Scientist: The target is small ribosomal subunit protein bS6 from Chloroflexota, or possibly one domain of it: MHSKPGGQCGGQFSLERTLSATGGDLAISLRDYELVVILNPEIGDDLVGESLDRLQQTIATRGGEVVESNPWGRRRLAYPISRHLEGNYVVSQIKLDPGQVPGLESSLRISEDVIRHLIIRTDQ

The starting minibinder is: GKEDKEIAEVLKSFAREIGEKNFTEKELEKVAKKILKEENISEVQKRALRRLVEIIKKFFKSKEKGMRVKIGNAIVFLELFADGTVLIFNVVEN

The predicted pose of the binder on its target:
């Protein structure tokens, strides 16, 4: 009559794996990346700082760190992106868990500020 | 210098010819051949484009998702997708 699992059955051996296996390794998995962002050129230069602050917050929310951000300025594009003929480039050095990269990319994809992004792994 | 401008110009022409789309190695070869046959392409430009093509061919086989390539002053950003295609992110002069 106890075919109903006590709270220990399926949940416990799965939770044991979760509780014991994942705790320590996450912190040491941060890798170095170069994040290339092309900002929408319609954003005035005086508002770029706010866009970079939002980018930093997005990365920080995912446990990452912006080590350095280098604005390259406005550059003519080799082909139009979203009908823009120029873009405002910011190249940042970041640390991020590789498991968080898809989530960061998704956040950047829906950002109104960013017309293009690229994440390049640079650890070594 | 003058050579750096020529390099950037041919690499931007290559990027423009492909445009904003993912491409295969076959498409890379097709577009590169087209540009290499143009009347006004210089030897510096031919070398630069052939060098970029060589690098992209290796990139198709890599495990890296993104790459920065510098040829002369020109910087080419590349992205490799899970379906085995590549996007030229853009070409900039530094």
């Amino acid at each position: 009559m106890h075919s109903k699992p006590g709270g220990q059955c399926g949940g416990q051996f799965s939770l044991e794996r979760t509780l014991s296996a994942t705790g320590g390794d996450l912190a040491i998995s941060l890798r170095d990346y170069e994040l290339v962002v092309i900002l929408n050129p319609e954003i005035g230069d005086d508002l770029v700082g706010e866009s970079l602050d939002r980018l930093q917050q997005t990365i920080a929310t995912r446990g990452g760190e912006v080590v350095e951000s280098n604005p390259w300025g406005r550059r003519r594009l080799a082909y139009p992106i979203s009908r823009h003929l120029e873009g405002n480039y910011v190249v940042s050095q970041i640390k991020l868990d590789p498991g968080q990269v898809p989530g960061l990319e998704s956040s950047l994809r829906i950002s109104e500020d960013v017309i293009r992004h690229l994440i390049i792994r640079t650890d070594q | 210098g003058k050579e750096d401008k020529e390099i950037a110009e041919v690499l931007k022409s290559f990027a423009r010819e492909i445009g904003e789309k993912n491409f295969t190695e076959k498409e890379l070869e097709k577009v590169a051949k087209k540009i290499l046959k143009e009347e006004n392409i210089s030897e510096v430009q031919k070398r630069a484009l052939r060098r970029l093509v060589e690098i992209i061919k290796k990139f198709f086989k890599s495990k890296e998702k993104g790459m920065r390539v510098k040829i002369g002053n020109a910087i080419v950003f590349l992205e490799l997708f899970a379906d085995g295609t590549v996007l030229i992110f853009n070409v900039v002069e530094n």

Every structure and binding outcome here comes from computation, with nothing measured.

Binder Lys12, in the first helix, rests against the target's Ala78. If I introduce K12Y, does predicted binding go down?

Colleague: No, it goes up, and this design becomes the incumbent. Tyr12 keeps Ala78 and also lies against target Arg76, while binder Val92 picks up target Arg75. An aromatic ring probably makes a better neighbor for arginine than another positive side chain does.

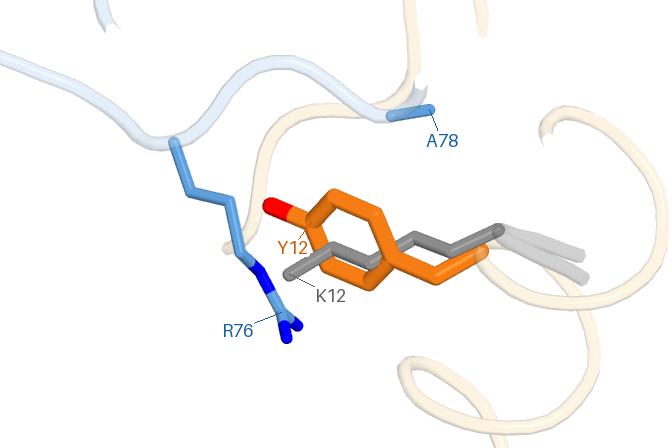
K12Y beside target Arg76 and Ala78, with the old side chain gray, the new one orange and target residues blue. The close-ups each come from a single predicted structure, whose polar contacts are dashed; the text counts only contacts that most of the models share.

Scientist: Binder Arg68, on the first strand, forms a salt bridge with target Glu34 and leans on Trp72. What happens to binding if we go with R68K?

Colleague: It's roughly unchanged in the prediction, so we keep arginine. Lys68 loses Trp72 but still pairs with Glu34, which suggests that the charge matters more than touching the ring.

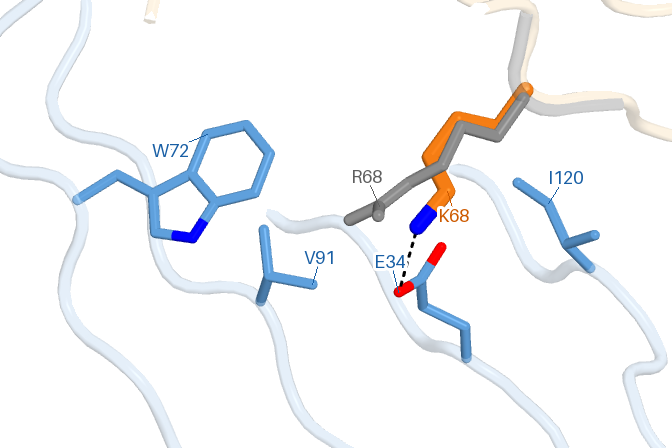
R68K with target Glu34, Trp72, Val91 and Ile120.

Scientist: Binder Glu20, in a loop, contacts target Tyr79 and makes a salt bridge with Arg116. Compare the E20I variant with the incumbent: which is predicted to bind more tightly?

Colleague: The incumbent, by a wide margin. Ile20 still meets Tyr79 but loses Arg116 altogether. A hydrocarbon side chain offers that arginine no countercharge, and the missing salt bridge is the likely cost.

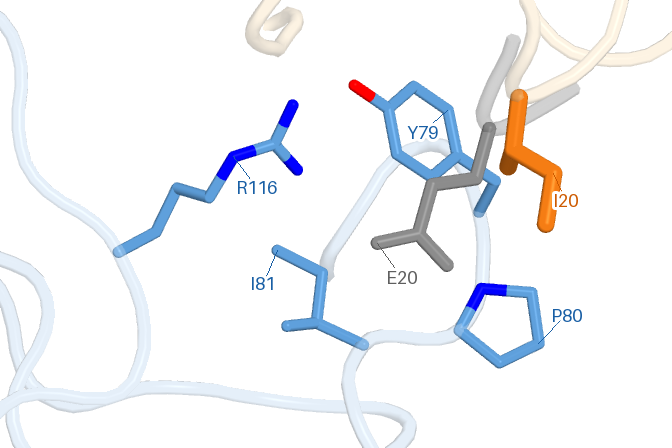
E20I with target Tyr79, Pro80, Ile81 and Arg116.

Scientist: On the binder's second strand, Glu79 sits against target Leu118. Does E79D lower predicted binding?

Colleague: No, it holds steady, and the incumbent stays. Asp79 has the same charge and still reaches Leu118, so the extra length of glutamate seems unnecessary.

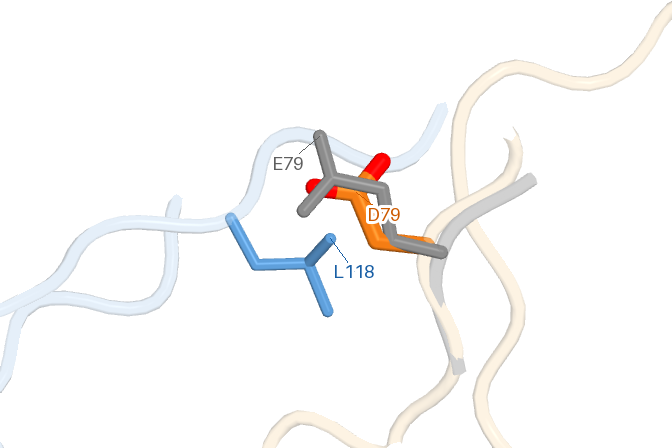
E79D beside target Leu118.

Scientist: Binder Val92, on the third strand, nestles against target Trp72, Arg75 and Tyr89. What happens with V92I?

Colleague: Nothing really; modelled binding is about the same, and valine remains. Ile92 touches the same residues. Both side chains are branched and hydrophobic, and the added carbon apparently fits without finding anything new.

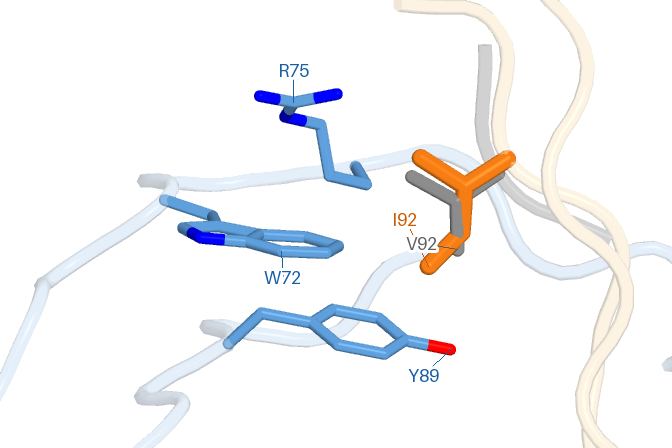
V92I among target Trp72, Arg75 and Tyr89.

Scientist: Binder Leu78, on the second strand, only grazes target Leu118. Which should bind more tightly, the L78A variant or the incumbent?

Colleague: Neither; they look equivalent in the prediction, so leucine stays. Ala78 of the binder is just as marginal to Leu118. Trimming this side chain probably removes little that the target uses.

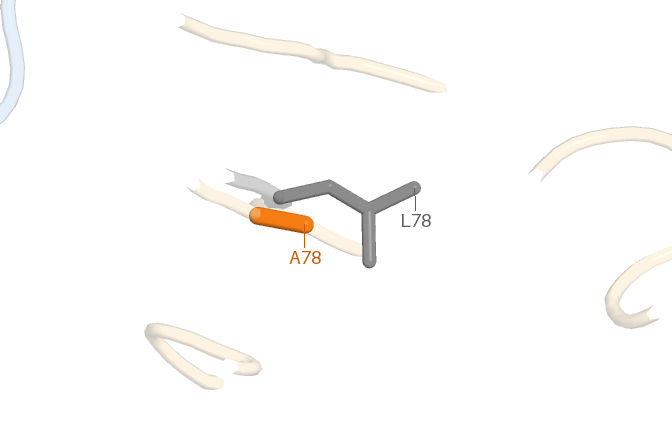
L78A on the binder, with no target residue near enough to draw.

Scientist: If I give that same peripheral leucine a polar replacement, L78Q, does binding go down?

Colleague: No, it's predicted to hold steady, and we keep the incumbent. Gln78 also just skims Leu118. The interface seems indifferent to size and polarity here, though that doesn't tell us what leucine contributes to the binder's own stability.

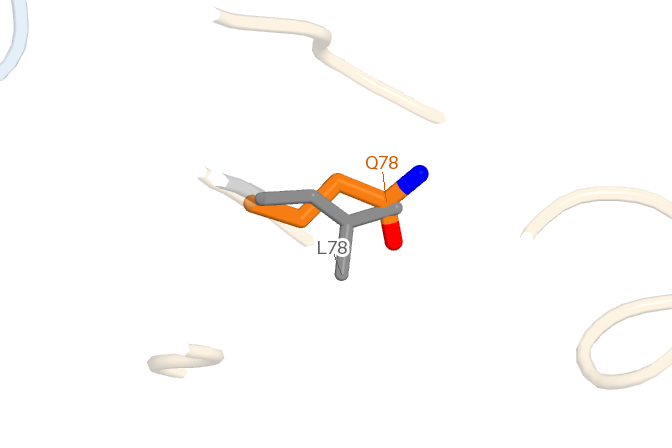
L78Q on the binder, with no target residue within drawing range.

Scientist: Back to binder Arg68, with its bridge to target Glu34 and its contact with Trp72. What happens if we go with R68F?

Colleague: Predicted binding gets much weaker, so the change is dropped. Phe68 leaves both partners and settles on target Ile120, which binder Phe77 no longer touches. The ring seems to take over a neighbor's contact while leaving Glu34 without its positive partner.

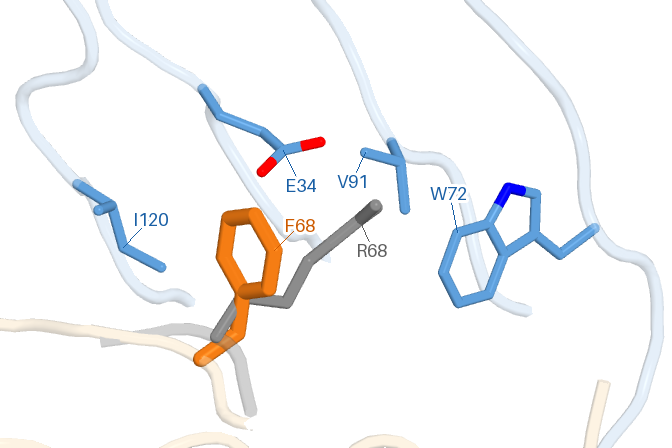
R68F with target Glu34, Trp72, Val91 and Ile120.

Scientist: Now compare R68L with the incumbent, where arginine holds Glu34 and Trp72. Which has the stronger predicted binding?

Colleague: The incumbent, by far. Leu68 likewise moves to Ile120, and binder Phe77 trades that contact for target Tyr89. Binder Phe89 also slips off target Val36. Lysine is tolerated at 68 while both hydrophobic replacements fare badly, which points to the salt bridge as the important feature.

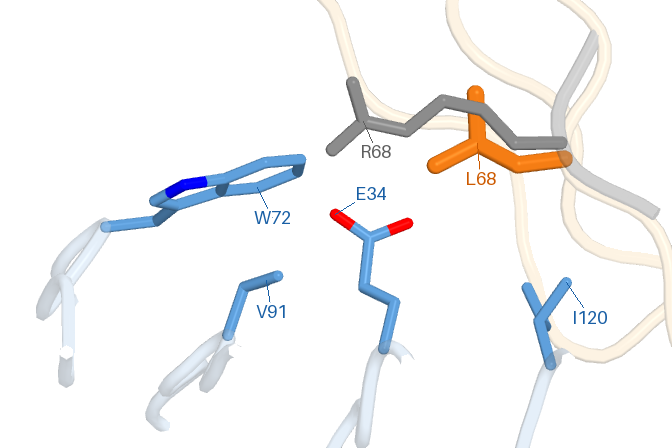
R68L with target Glu34, Trp72, Val91 and Ile120.

Scientist: Binder Phe77, on the second strand, covers target Val36, Trp72, Leu118 and Ile120. If I introduce F77I, does binding go down?

Colleague: Yes, it drops in the prediction, and phenylalanine stays. Ile77 manages only a faint touch on Leu118, and binder Ile75 loses target Trp72 too. Being hydrophobic isn't enough here; it probably takes a broad ring to span this patch of the target's sheet.

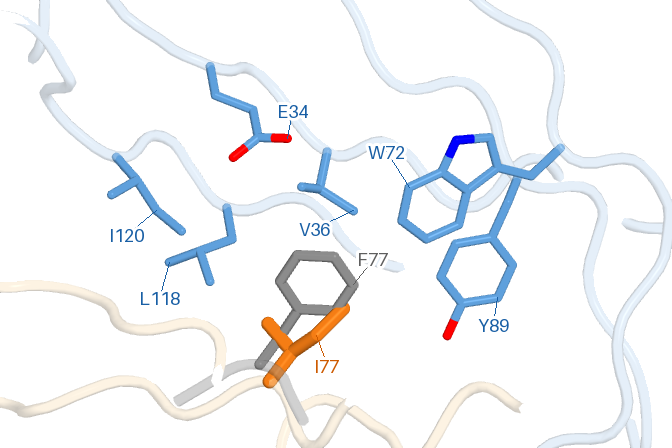
F77I with target Glu34, Val36, Trp72, Tyr89, Leu118 and Ile120.

Scientist: Binder Ala15, in the first helix, lightly brushes target Ala78 and Tyr79. What does A15L do to binding?

Colleague: It's predicted to weaken sharply, so we keep alanine. Leu15 does make fuller contact with Ala78, but binder Phe89 loses target Val36 and His117, along with its backbone hydrogen bond to Tyr79. The extra bulk may wedge the target's loop away from the binder's third strand.

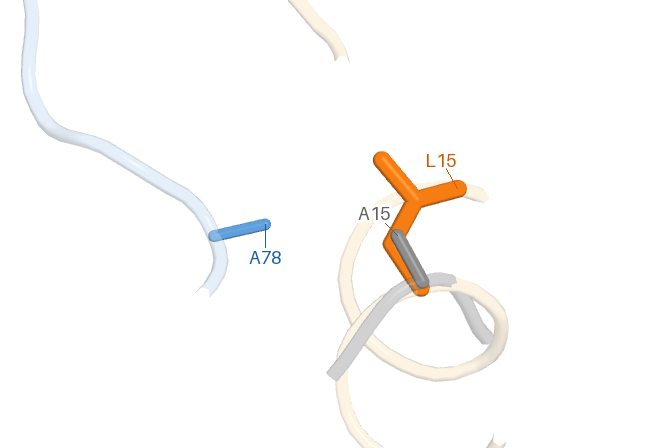
A15L beside target Ala78.

Scientist: E79R reverses the charge of binder Glu79, which rests on target Leu118. Which binds more tightly, that variant or the incumbent?

Colleague: Neither; their computed binding is about equal, and glutamate remains. Arg79 keeps Leu118 and adds a salt bridge to target Glu105. Elsewhere, binder Phe77 gains target Tyr89 and binder Phe89 loses Val36. The contacts don't explain why the new bridge brings no gain, but either charge appears acceptable.

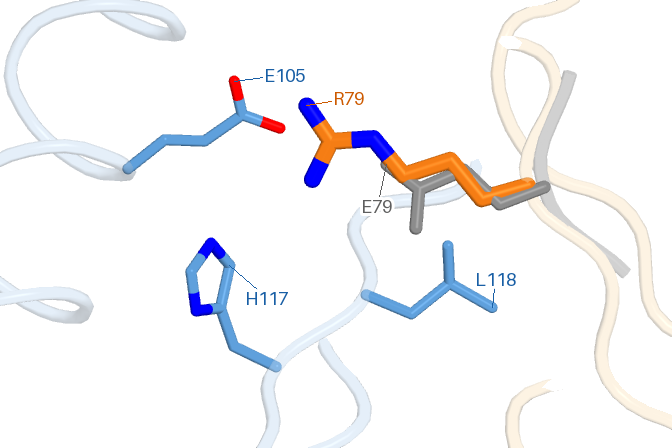
E79R with target Glu105, His117 and Leu118.

Scientist: Return to binder Glu20, which touches target Tyr79 and pairs with Arg116. If I introduce E20D, does predicted binding go down?

Colleague: No, it goes up, making this the new incumbent, with Tyr12 and Asp20. Aspartate preserves both the Tyr79 contact and the salt bridge that isoleucine loses, though it lies less closely along Arg116. A shorter, less flexible acid may hold the charge in place more easily, but the contacts alone don't account for the improvement.

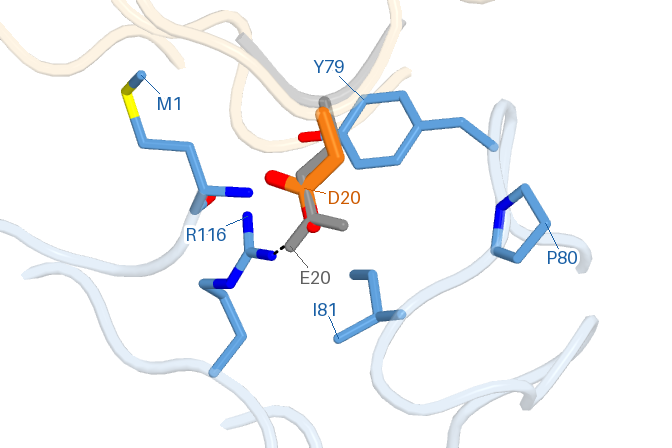
E20D with target Met1, Tyr79, Pro80, Ile81 and Arg116.

Scientist: Binder Gly66, on the first strand, is just within reach of target Leu118, Ile119 and Ile120. What happens if we go with G66M?

Colleague: Modelled binding gets far weaker, and glycine stays. Met66 presses against Leu118 and Ile120, which looks like a good hydrophobic match, but binder Arg68 loses Trp72. Lysine at 68 gives up that contact harmlessly, so it's unlikely to be the whole cause. Perhaps the chains approach too closely here for a long side chain, or the backbone needs glycine's flexibility.

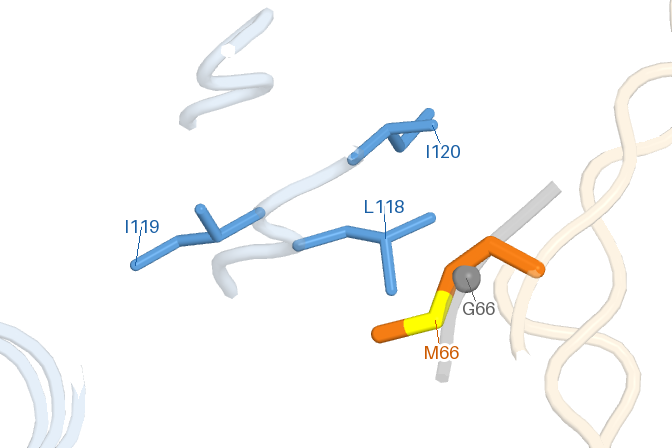
G66M with target Leu118, Ile119 and Ile120.

Scientist: In the incumbent, Arg16 on the binder's first helix touches target Ala78 and hydrogen bonds to its backbone. Compare the R16K variant: which binds more tightly?

Colleague: Neither is predicted to have the edge, so arginine stays. Lys16 loses the hydrogen bond and hardly reaches Ala78, suggesting that this interaction contributes little.

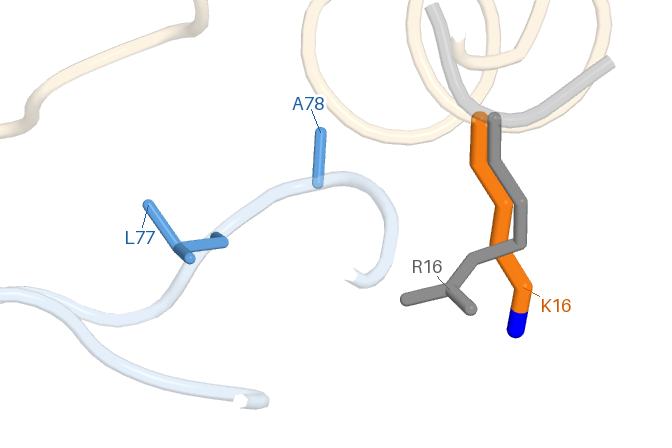
R16K near target Leu77 and Ala78.

Scientist: Binder Ile88, on the third strand, makes a backbone hydrogen bond to target Tyr79. Does binding go down with I88V?

Colleague: No, the prediction holds steady, and we keep isoleucine. Val88 makes the same bond. Since it comes from the main chain, a smaller side chain that also suits a strand can presumably support it just as well.

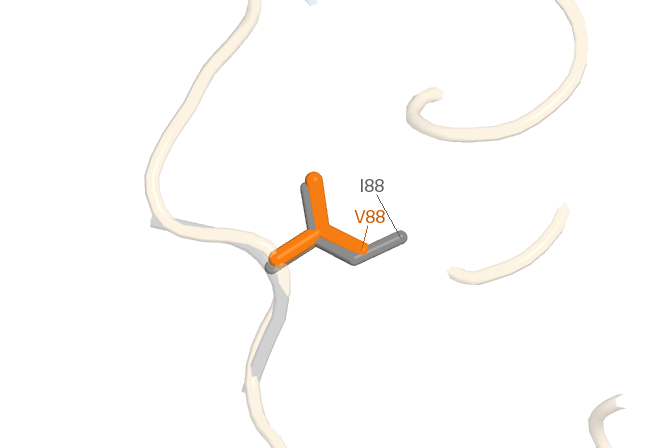
I88V on the binder, with no target residue close enough to show.

Scientist: Along that strand, binder Asn90 touches target Leu77 and hydrogen bonds to Tyr89 and to the backbone of Arg76 and Ala78. What happens with N90D?

Colleague: Predicted binding improves, and Asp90 joins Tyr12 and Asp20 in the incumbent. It keeps Leu77 and the bonds to Ala78 and Tyr89, and now fits snugly against that tyrosine. Binder Phe89 gains a backbone hydrogen bond to target Arg116. The bond to Arg76's backbone disappears, as does binder Glu9's salt bridge with that arginine. A carboxylate is a strong hydrogen bond acceptor, which may outweigh those losses, but with so much shifting the cause is uncertain.

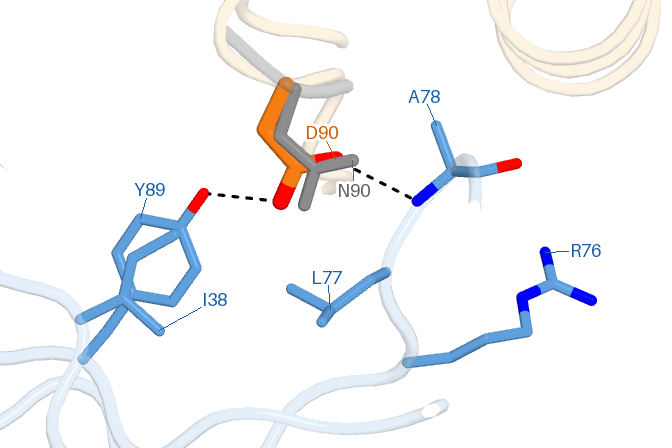
N90D with target Ile38, Arg76, Leu77, Ala78 and Tyr89.

Scientist: Binder Phe89, next door, contacts target Val36, Ile38, Arg116, His117 and Leu118, with backbone hydrogen bonds to Tyr79 and Arg116. Which binds more tightly, the F89L variant or the incumbent?

Colleague: Neither; they're predicted to be about equivalent, so phenylalanine stays. Leu89 still touches Arg116 and Leu118 and keeps the bond to Tyr79, but loses the rest, while binder Phe77 gains target Tyr89. The retained contacts may be the ones that count. That would fit A15L, where the bond to Tyr79 breaks and predicted binding falls steeply.

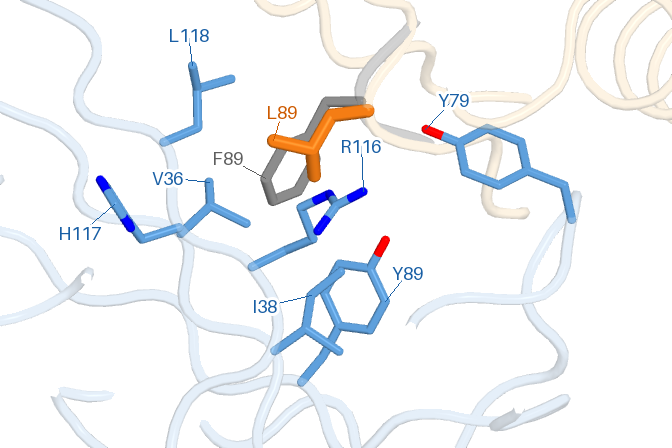
F89L with target Val36, Ile38, Tyr79, Tyr89, Arg116, His117 and Leu118.

Scientist: Which design comes out best overall?

Colleague: The one carrying K12Y/E20D/N90D. It's predicted to bind far better than the starting design, with a confidently modelled interface. Its sequence is: GKEDKEIAEVLYSFAREIGDKNFTEKELEKVAKKILKEENISEVQKRALRRLVEIIKKFFKSKEKGMRVKIGNAIVFLELFADGTVLIFDVVEN

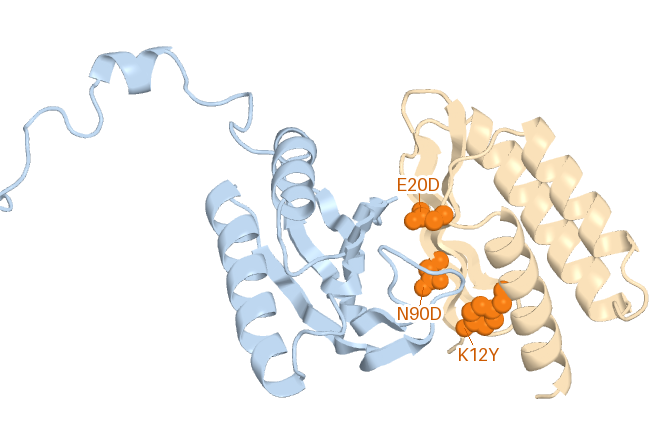
The whole final complex, with the target pale blue, the binder pale orange and the side chains that differ from the start as orange spheres.

Scientist: So what does this target want from a binder?

Colleague: The predictions favor hydrophobic coverage of its sheet, with matching charges nearby. Binder position 77 does better with an aromatic ring spanning target Val36, Trp72, Leu118 and Ile120. Position 68 needs arginine or lysine facing Glu34, and position 20 needs an acid, preferably aspartate, facing Arg116.

Around the target's stretch from Arg76 to Tyr79, they favor tyrosine at binder position 12, aspartate at 90, and intact backbone hydrogen bonds from 88 and 89. Position 89 accepts phenylalanine or leucine, and 92 valine or isoleucine. Positions 16, 78, 79 and 88 tolerate the replacements tried.

Avoid trading the charges at 20 or 68 for hydrophobic side chains, shrinking the ring at 77, or adding bulk at Ala15 and Gly66. At those small residues, a larger side chain gains contact of its own, yet the design as a whole is predicted to bind much more weakly.